Engineer: The target is the HTH-type transcriptional regulator SarZ from Omnitrophica bacterium.

Target sequence: MGLGPQQFGDRLVELLPQLMQEISRYENNYVTSGKITCQQFLVLEHLSHRKEWKMNELIASIQTSFSSATAMIDRLVNHGLASRHRGKEDRRTVFVSITKKGHEILDEVYLQKKEGIVQLFQRLSAEERKTYLDIIEKLVNKLSSVKGGVS

Starting minibinder: MSLIWQFVRYLMKENPDDKPLSDEEFKKAARDFMEELAKENGLSEKEVAFYVSGLEAWYYFGLPADSFELRQ

Backbone model:
């Protein structure tokens, strides 16, 4: 008889905040490394899912106030991470695209996130890392099955 | 909407100038956000701490918390 689900849940809820506290003691390994804010990162990542967006569709997809979304997009354009252009056939239509610099920033952020994960998990054995990945994969599969089966 | 997007929308309201946050400011903002949601969703103090740690995991490691969704 291993840990019951309630005991496991109680222990995990207790341990995760402690783990995050220990991680935060390392040299400010935050996701942006100060190059962009987390707000900018999330919007930029969202923007990268398409080659280009109609401006009004992009604003709507962020699901915040028009002024807040517009201000964030303006900041990305001003930092060279996104660009705006008018449609060739309908110049009233404004499109927004991530730039090459925007892609490079996202790549750098993803590399730093990967490096942080590597630093954390290199303290474990190869077998322990394998087990962790196997468990995560198992959970992903079970959750996908429950979602599909219930609906 | 994912918990991450809800949190970023909260930040857009609370930090409209989009100033960079220190680690301490981030932790406070995440806690404050989750405490507001706890009142509306009946979350326990332990659940709040757990979800705050999920926001921190996204912040520090970019771990996908898009599947993090509150009961809705």
């Amino acid at each position: 008889m291993g840990l019951g689900p309630q005991q496991f849940g109680d222990r995990l809820v207790e341990l995760l905040p402690q783990l995050m506290q220990e991680i935060s003691r390392y040299e400010n390994n935050y996701v942006t490394s100060g190059k962009i804010t987390c707000q900018q990162f999330l919007v930029l990542e969202h923007l990268s899912h398409r080659k280009e967006w109609k401006m009004n569709e992009l604003i709507a997809s962020i699901q915040t106030s028009f002024s807040s979304a517009t201000a964030m997009i303006d900041r990305l354009v001003n930092h060279g991470l996104a660009s705006r252009h008018r449609g060739k056939e309908d110049r009233r239509t404004v499109f927004v695209s991530i730039t090459k610099k925007g892609h490079e920033i996202l790549d750098e952020v993803y590399l730093q996130k990967k490096e942080g994960i590597v630093q954390l998990f290199q303290r474990l054995s190869a077998e322990e890392r394998k087990t962790y990945l196997d468990i995560i994969e198992k959970l992903v599969n079970k959750l996908s099955s429950v979602k599909g089966g219930v609906s | 909407m994912s918990l991450i997007w809800q949190f970023v929308r909260y930040l857009m309201k609370e930090n409209p100038d989009d100033k960079p946050l220190s680690d301490e400011e981030f932790k406070k903002a995440a806690r404050d956000f989750m405490e507001e949601l706890a009142k509306e969703n009946g979350l326990s103090e332990k659940e709040v701490a757990f979800y705050v740690s999920g926001l921190e995991a996204w912040y520090y490691f970019g771990l996908p918390a898009d599947s993090f969704e509150l009961r809705q």

Analyst: All structures and binding changes discussed here are computed predictions, not experimental observations.

Engineer: What happens when the binder takes p.Val8Ser, p.Asp23Ser and p.Leu63Asn?

Analyst: The candidate is predicted to be neutral, so the starting design stays. Serine gives up most of Val8's packing against target Gln39 and Leu42, while positions 23 and 63 remain peripheral. New contacts elsewhere may compensate.

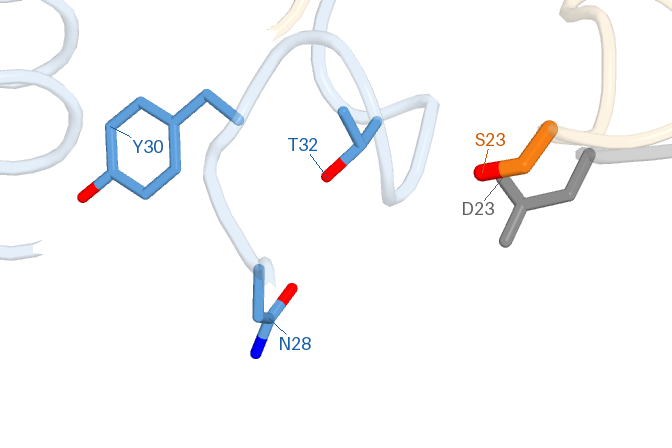
Binder p.Asp23Ser near target Asn28, Tyr30 and Thr32, with the old side chain gray, the new one orange and target residues blue. In every panel, a dashed line is a polar contact in that particular model; the description keeps to bonds found in a majority of the models.

Engineer: And p.Asp17Gly with p.Gly62Pro, both in loops?

Analyst: The pair is expected to enhance affinity and becomes the best design so far. Gly62 only grazes target Lys113, whereas proline rests against Tyr110, Lys113 and Ile117. Its ring plausibly adds nonpolar surface while stiffening the loop. Position 17 hardly reaches the target either way.

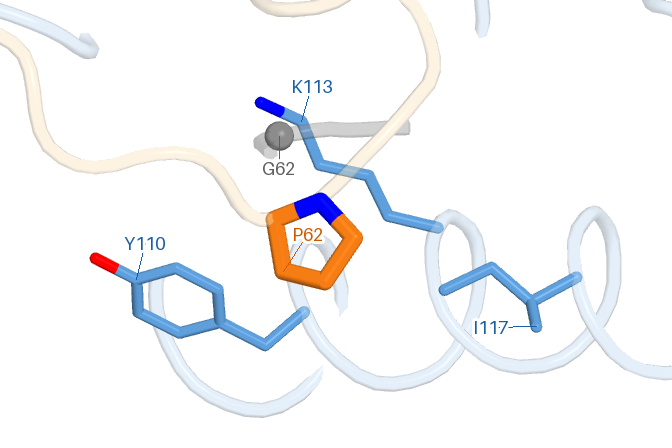
Binder p.Gly62Pro with target Tyr110, Lys113 and Ile117.

Engineer: What about p.Ala49Met, p.Glu56Ile and p.Tyr60Asn in the third helix?

Analyst: This candidate is predicted to bind worse. Ala49 fits against target Pro17, but methionine finds no lasting partner, perhaps for lack of room. Ile56 keeps the contact with target Met20, while Asn60 trades tyrosine's contacts with Ser24 and Glu27 for Ile23.

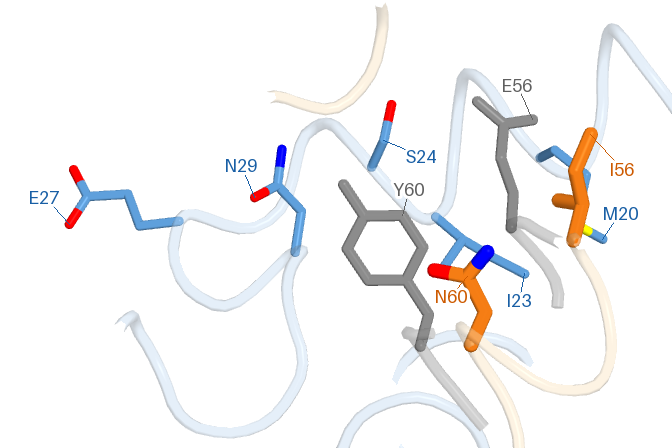
Binder p.Tyr60Asn and p.Glu56Ile with target Met20, Ile23, Ser24 and Glu27.

Engineer: Suppose we apply p.Gly17Asp, p.Tyr59Glu and p.Tyr60Lys.

Analyst: The modelled interaction gets stronger, making this the best design so far, with Asp17 restored. Both tyrosines' packing gives way to light contacts. Glu59 lies near target Lys113 and Lys60 near target Glu27, so complementary charge may help. Binder Lys46 also gains a salt bridge to target Glu14. No single change can take the credit.

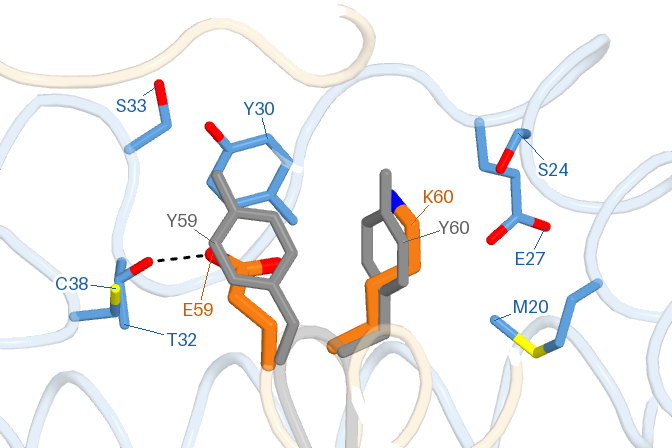
Binder p.Tyr60Lys and p.Tyr59Glu with target Met20, Glu27, Tyr30 and Thr32.

Engineer: How do p.Asp23Gln and p.Pro62Leu fare?

Analyst: They are expected to reduce affinity sharply. Leucine loses proline's hold on target Lys113 and Ile117, suggesting that greasiness cannot replace the ring's shape. Gln23 gains a backbone hydrogen bond with target Asn29, but binder Asp18 loses its bonds to Thr37 and Gln39.

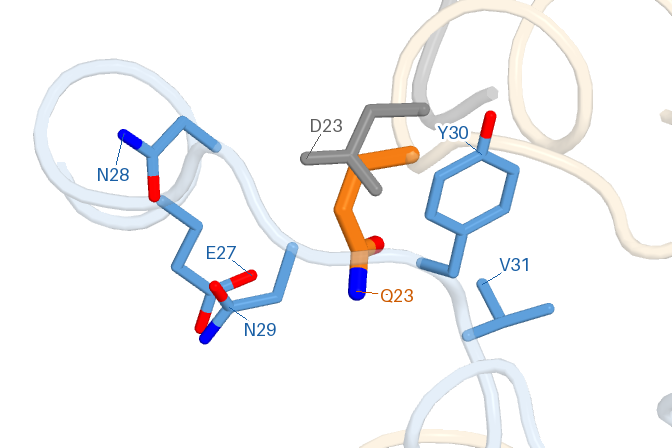
Binder p.Asp23Gln with target Glu27, Asn28 and Asn29.

Engineer: Take p.Arg9Asp, p.Met12Phe and p.Ser22Thr.

Analyst: That combination is less likely to bind, by the model. In the first helix, Asp9 exchanges arginine's hydrogen bonds to the backbone of target Ile62 and Gln63 for bonds to Ser65 and Ser68. Phe12 leaves target Gln39 and Ile62 for Ser68, Ala71 and Met72. The original anchoring may suit this helix better. Position 22 stays out of contact.

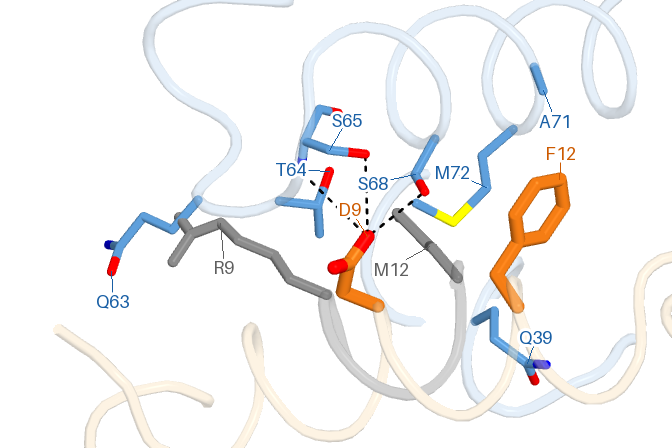
Binder p.Met12Phe and p.Arg9Asp with target Gln63, Ser65, Ser68 and Met72.

Engineer: What comes of p.Ser22Ala, p.Phe26Tyr, p.Glu59His and p.Phe61Leu?

Analyst: Together they are predicted to be deleterious. Phe61 spans target Met20, Ile23, Gly116 and Ile117, while leucine keeps only Ile117, probably underfilling that hydrophobic patch. His59 settles against target Val31 and Thr32, Tyr26 still meets Cys38, and Ala22 has no steady partner.

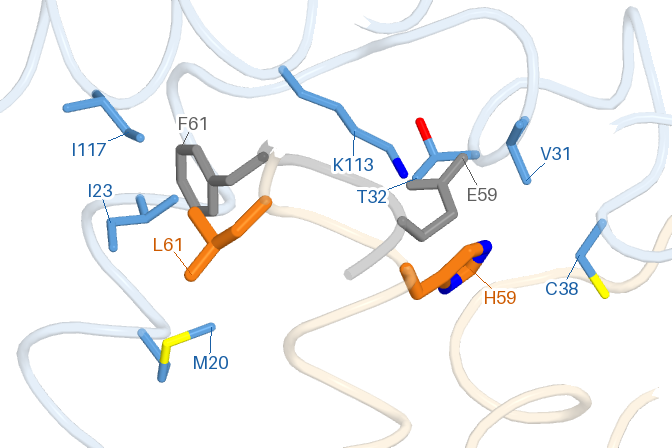
Binder p.Phe61Leu and p.Glu59His with target Met20, Ile23, Thr32 and Ile117.

Engineer: And p.Met12Glu, p.Pro20Leu and p.Lys46Tyr?

Analyst: The candidate is predicted to bind far worse, and the model cannot place it reliably. The changes remove methionine's packing on target Ile62, proline's on Thr37 and lysine's salt bridge to Glu14. A charge beside Ile62 could be costly, but the effects cannot be separated.

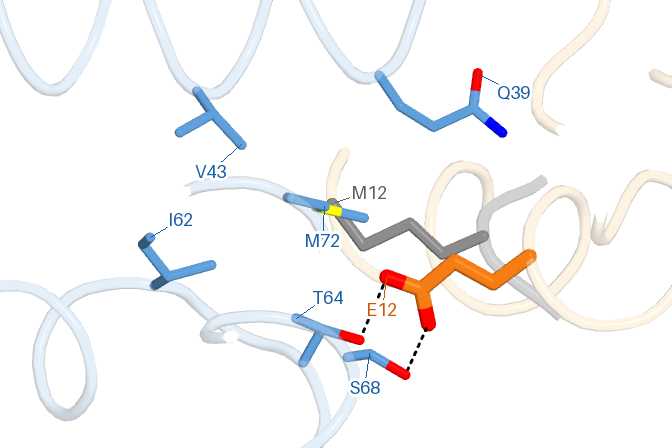
Binder p.Met12Glu with target Gln39, Val43 and Ile62.

Engineer: What do p.Asp17Asn and p.Glu59Arg do?

Analyst: The modelled interaction gets weaker. Arg59 leans on target Thr32 but brings positive charge to a position that lay near Lys113, which may be unfavorable. Asn17, like aspartate, only brushes target Arg75. Binder Ala49 and Ser53 also lose their packing on Pro17.

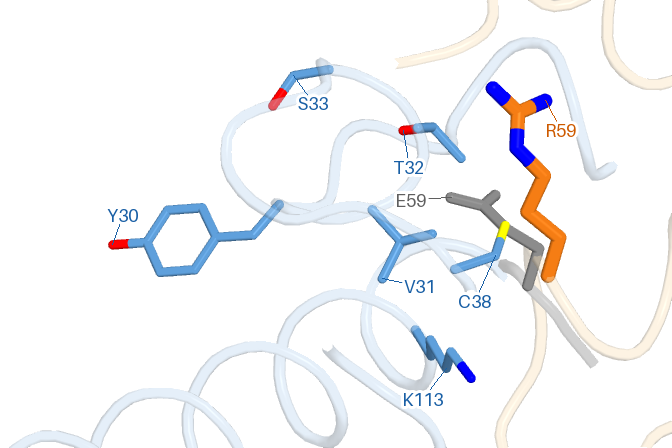
Binder p.Glu59Arg with target Thr32 and Lys113.

Engineer: Consider p.Asp23Asn with p.Glu56Tyr.

Analyst: These are expected to reduce affinity. Both replace faint contacts with firmer ones: Asn23 bonds to target Ser24's backbone, and Tyr56 presses on Met20. However, binder Ala49 and Phe50 lose their packing on target Pro17, Val13 and Leu16, so the local gains may displace the third helix.

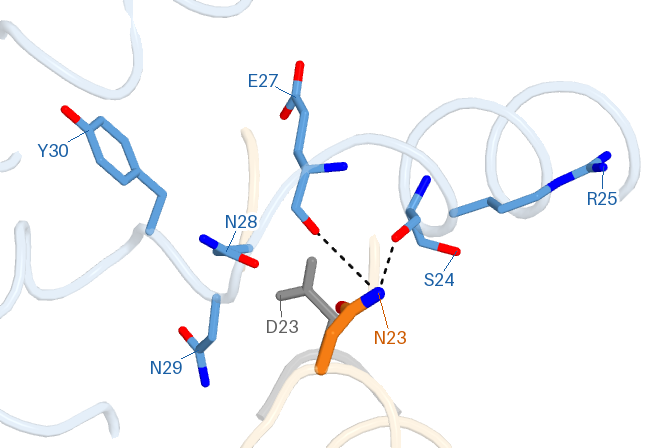
Binder p.Asp23Asn with target Ser24, Glu27 and Asn28.

Engineer: What if p.Asp23Asn comes with p.Lys46Ile, p.Phe50Tyr and p.Pro62Gly?

Analyst: This candidate is predicted to bind worse. Ile46 touches target Val13 but cannot form the salt bridge to Glu14, and Gly62 surrenders proline's packing on Lys113 and Ile117. Either loss could matter. Tyr50 retains phenylalanine's partners, and Asn23 makes no lasting contact here.

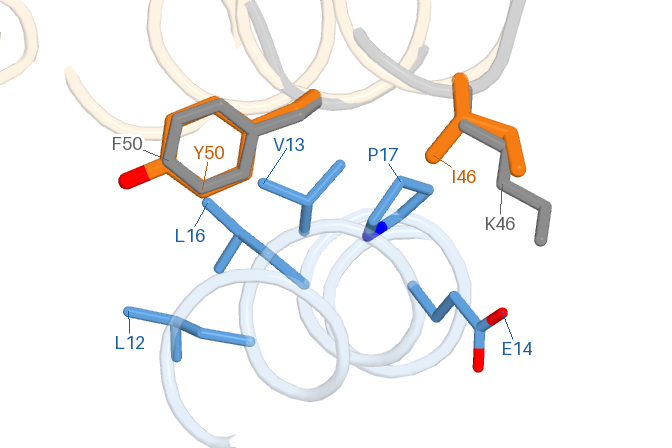
Binder p.Phe50Tyr and p.Lys46Ile with target Val13, Glu14 and Leu16.

Engineer: How about p.Val8Ile, p.Ser22Thr, p.Asp23Gly and p.Asn41Lys?

Analyst: The set is predicted to be beneficial and becomes the best design so far. The slightly larger Ile8 keeps target Gln39 and Leu42 and also reaches Cys38. Thr22 now rests on target Tyr30, which it did not do in the earlier candidate with Asp23, so neighboring Gly23 may let it settle there. Lys41 has no steady target contact.

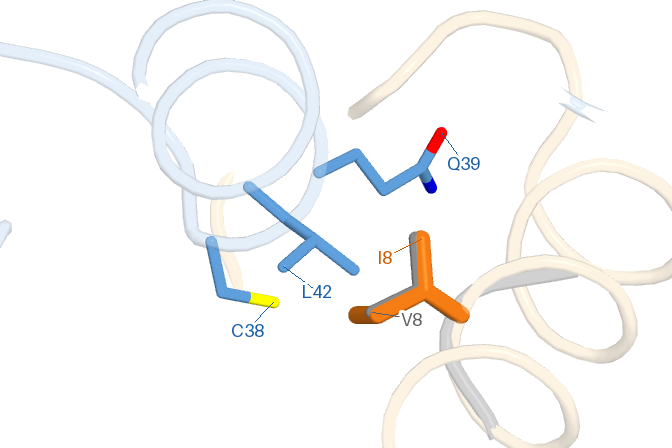
Binder p.Val8Ile with target Cys38, Gln39 and Leu42.

Engineer: What follows from p.Asn15Phe, p.Asp18Glu, p.Ala49Trp and p.Lys60Asp?

Analyst: The candidate is far less likely to bind, by the model, and has no dependable bound arrangement. Beforehand, Asp18 hydrogen-bonds to target Thr37, Gln39 and Gln40, and Asn15's backbone bonds to Gln39. Longer or bulkier residues may upset that network. Tryptophan could also crowd target Pro17, while aspartate lacks the long chain that Lys60 lays on Met20 and Ile23.

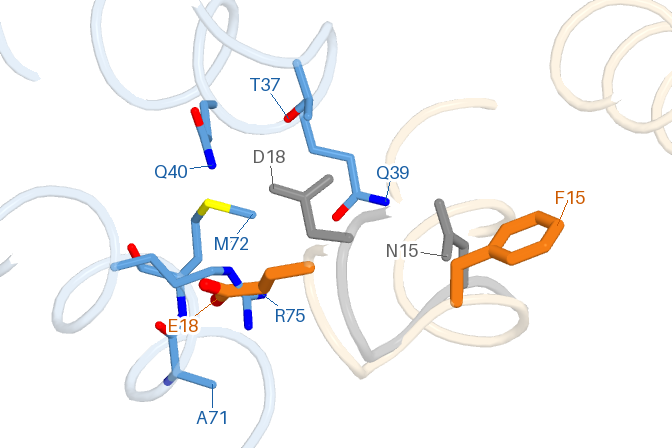
Binder p.Asp18Glu and p.Asn15Phe, laid onto the earlier design's pose, with target Thr37, Gln39, Gln40 and Arg75.

Engineer: And p.Ile4Leu, p.Asp18Asn and p.Ala65Gly?

Analyst: A large drop in affinity is expected. Asn18 keeps the bonds to target Thr37 and Gln39 but loses the one to Gln40, along with the negative charge beside Arg75. Taken with the glutamate candidate, this suggests that both length and charge matter there, though neither change is isolated. Leu4 still meets target Leu42, and Gly65 loses only glancing contacts.

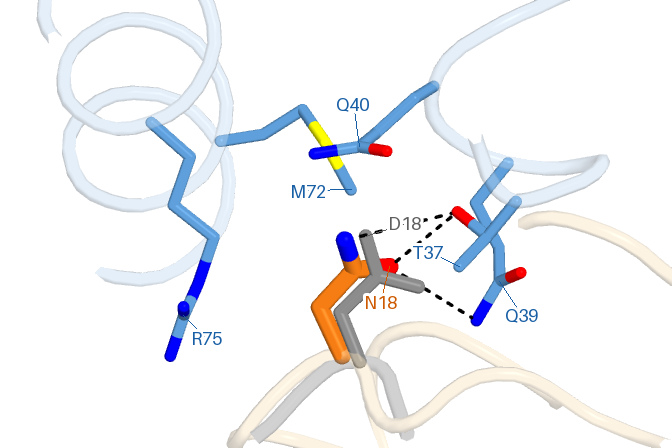
Binder p.Asp18Asn with target Thr37, Gln39, Gln40 and Arg75.

Engineer: What about p.Leu11Thr with p.Phe50Ala?

Analyst: The modelled interaction gets much weaker. Alanine cannot reach target Val13 and Leu16 as Phe50 does, and neighboring contacts with Pro17 vanish too, suggesting that the ring anchors the third helix. Thr11 replaces leucine's packing on target Gln39 with a hydrogen bond, while binder Asp18 loses its bond to Gln40.

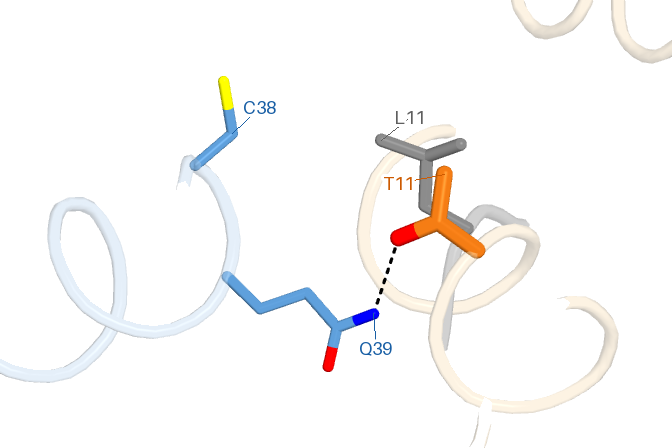
Binder p.Leu11Thr with target Cys38 and Gln39.

Engineer: How do the loop changes p.Pro20Ser and p.Thr22Trp turn out?

Analyst: They are predicted to be strongly deleterious, leaving no trustworthy pose. Pro20 sits against target Thr37 and Thr22 against Tyr30. Serine may loosen the loop that carries Asp18, and tryptophan may be too bulky. Both candidates that replace Pro20 lose a reliable placement, though each carries other changes.

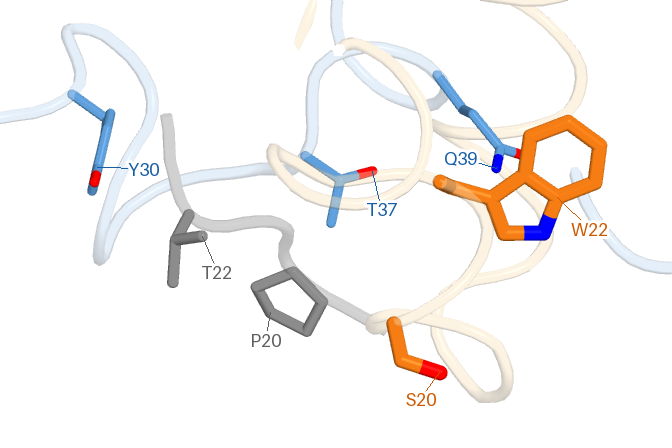
Binder p.Thr22Trp and p.Pro20Ser, laid onto the earlier design's pose, with target Tyr30, Thr37 and Gln39.

Engineer: And p.Gln6Arg with p.Glu56Gln?

Analyst: The pair is predicted to be neutral and is not kept. Position 6 has no steady target contact with either residue. Gln56 skims target Met20 and Ser24 just as glutamate does, so that charge seems dispensable.

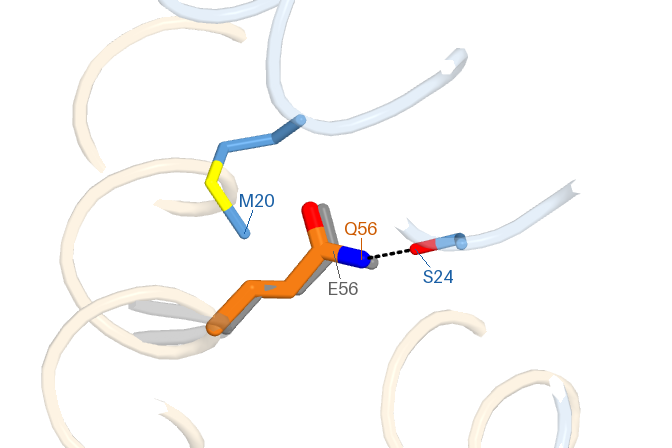
Binder p.Glu56Gln with target Met20 and Ser24.

Engineer: Which design comes out best overall?

Analyst: The one carrying p.Val8Ile, p.Ser22Thr, p.Asp23Gly, p.Asn41Lys, p.Tyr59Glu, p.Tyr60Lys and p.Gly62Pro. It is predicted to bind far better than the start, with a confidently modelled interface.

Final sequence: MSLIWQFIRYLMKENPDDKPLTGEEFKKAARDFMEELAKEKGLSEKEVAFYVSGLEAWEKFPLPADSFELRQ

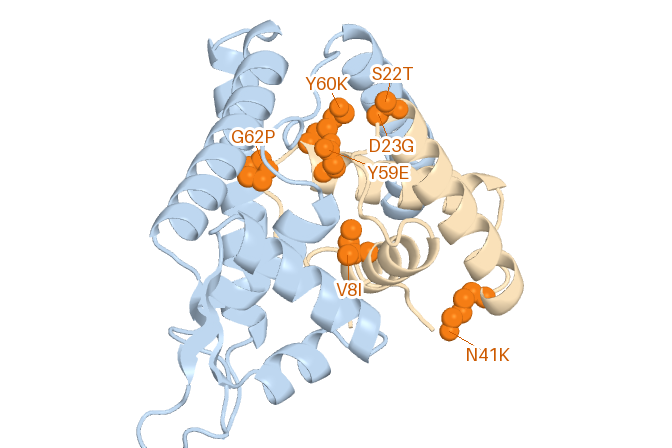
The final complex, with the target pale blue, the binder pale orange and side chains that differ from the start as orange spheres.

Engineer: What does this target want from a binder?

Analyst: The predictions favor hydrophobic coverage around a precise polar anchor, though grouped changes make each position's role an inference. The anchor is binder Asp18, short and acidic, bonding to target Thr37, Gln39 and Gln40 beside Arg75, with Pro20 nearby. Nonpolar Ile4, Trp5, Ile8 and Trp58 cover target Leu42, while Arg9 and Met12 hold the region around target Ile62.

Elsewhere, the predictions favor aromatic Phe50 on target Val13 and Leu16, small Ala49 against Pro17, and Phe61 with rigid Pro62 around Ile117. Charges do best as Lys46 opposite target Glu14, Glu59 near Lys113, and Lys60, whose chain lies along Met20 and Ile23.

They argue against altering binder Asp18, Pro20 or Pro62, shrinking Phe50 or Phe61, enlarging Ala49, or putting hydrophobic bulk at position 56. New contacts tend not to help when established ones are lost with them.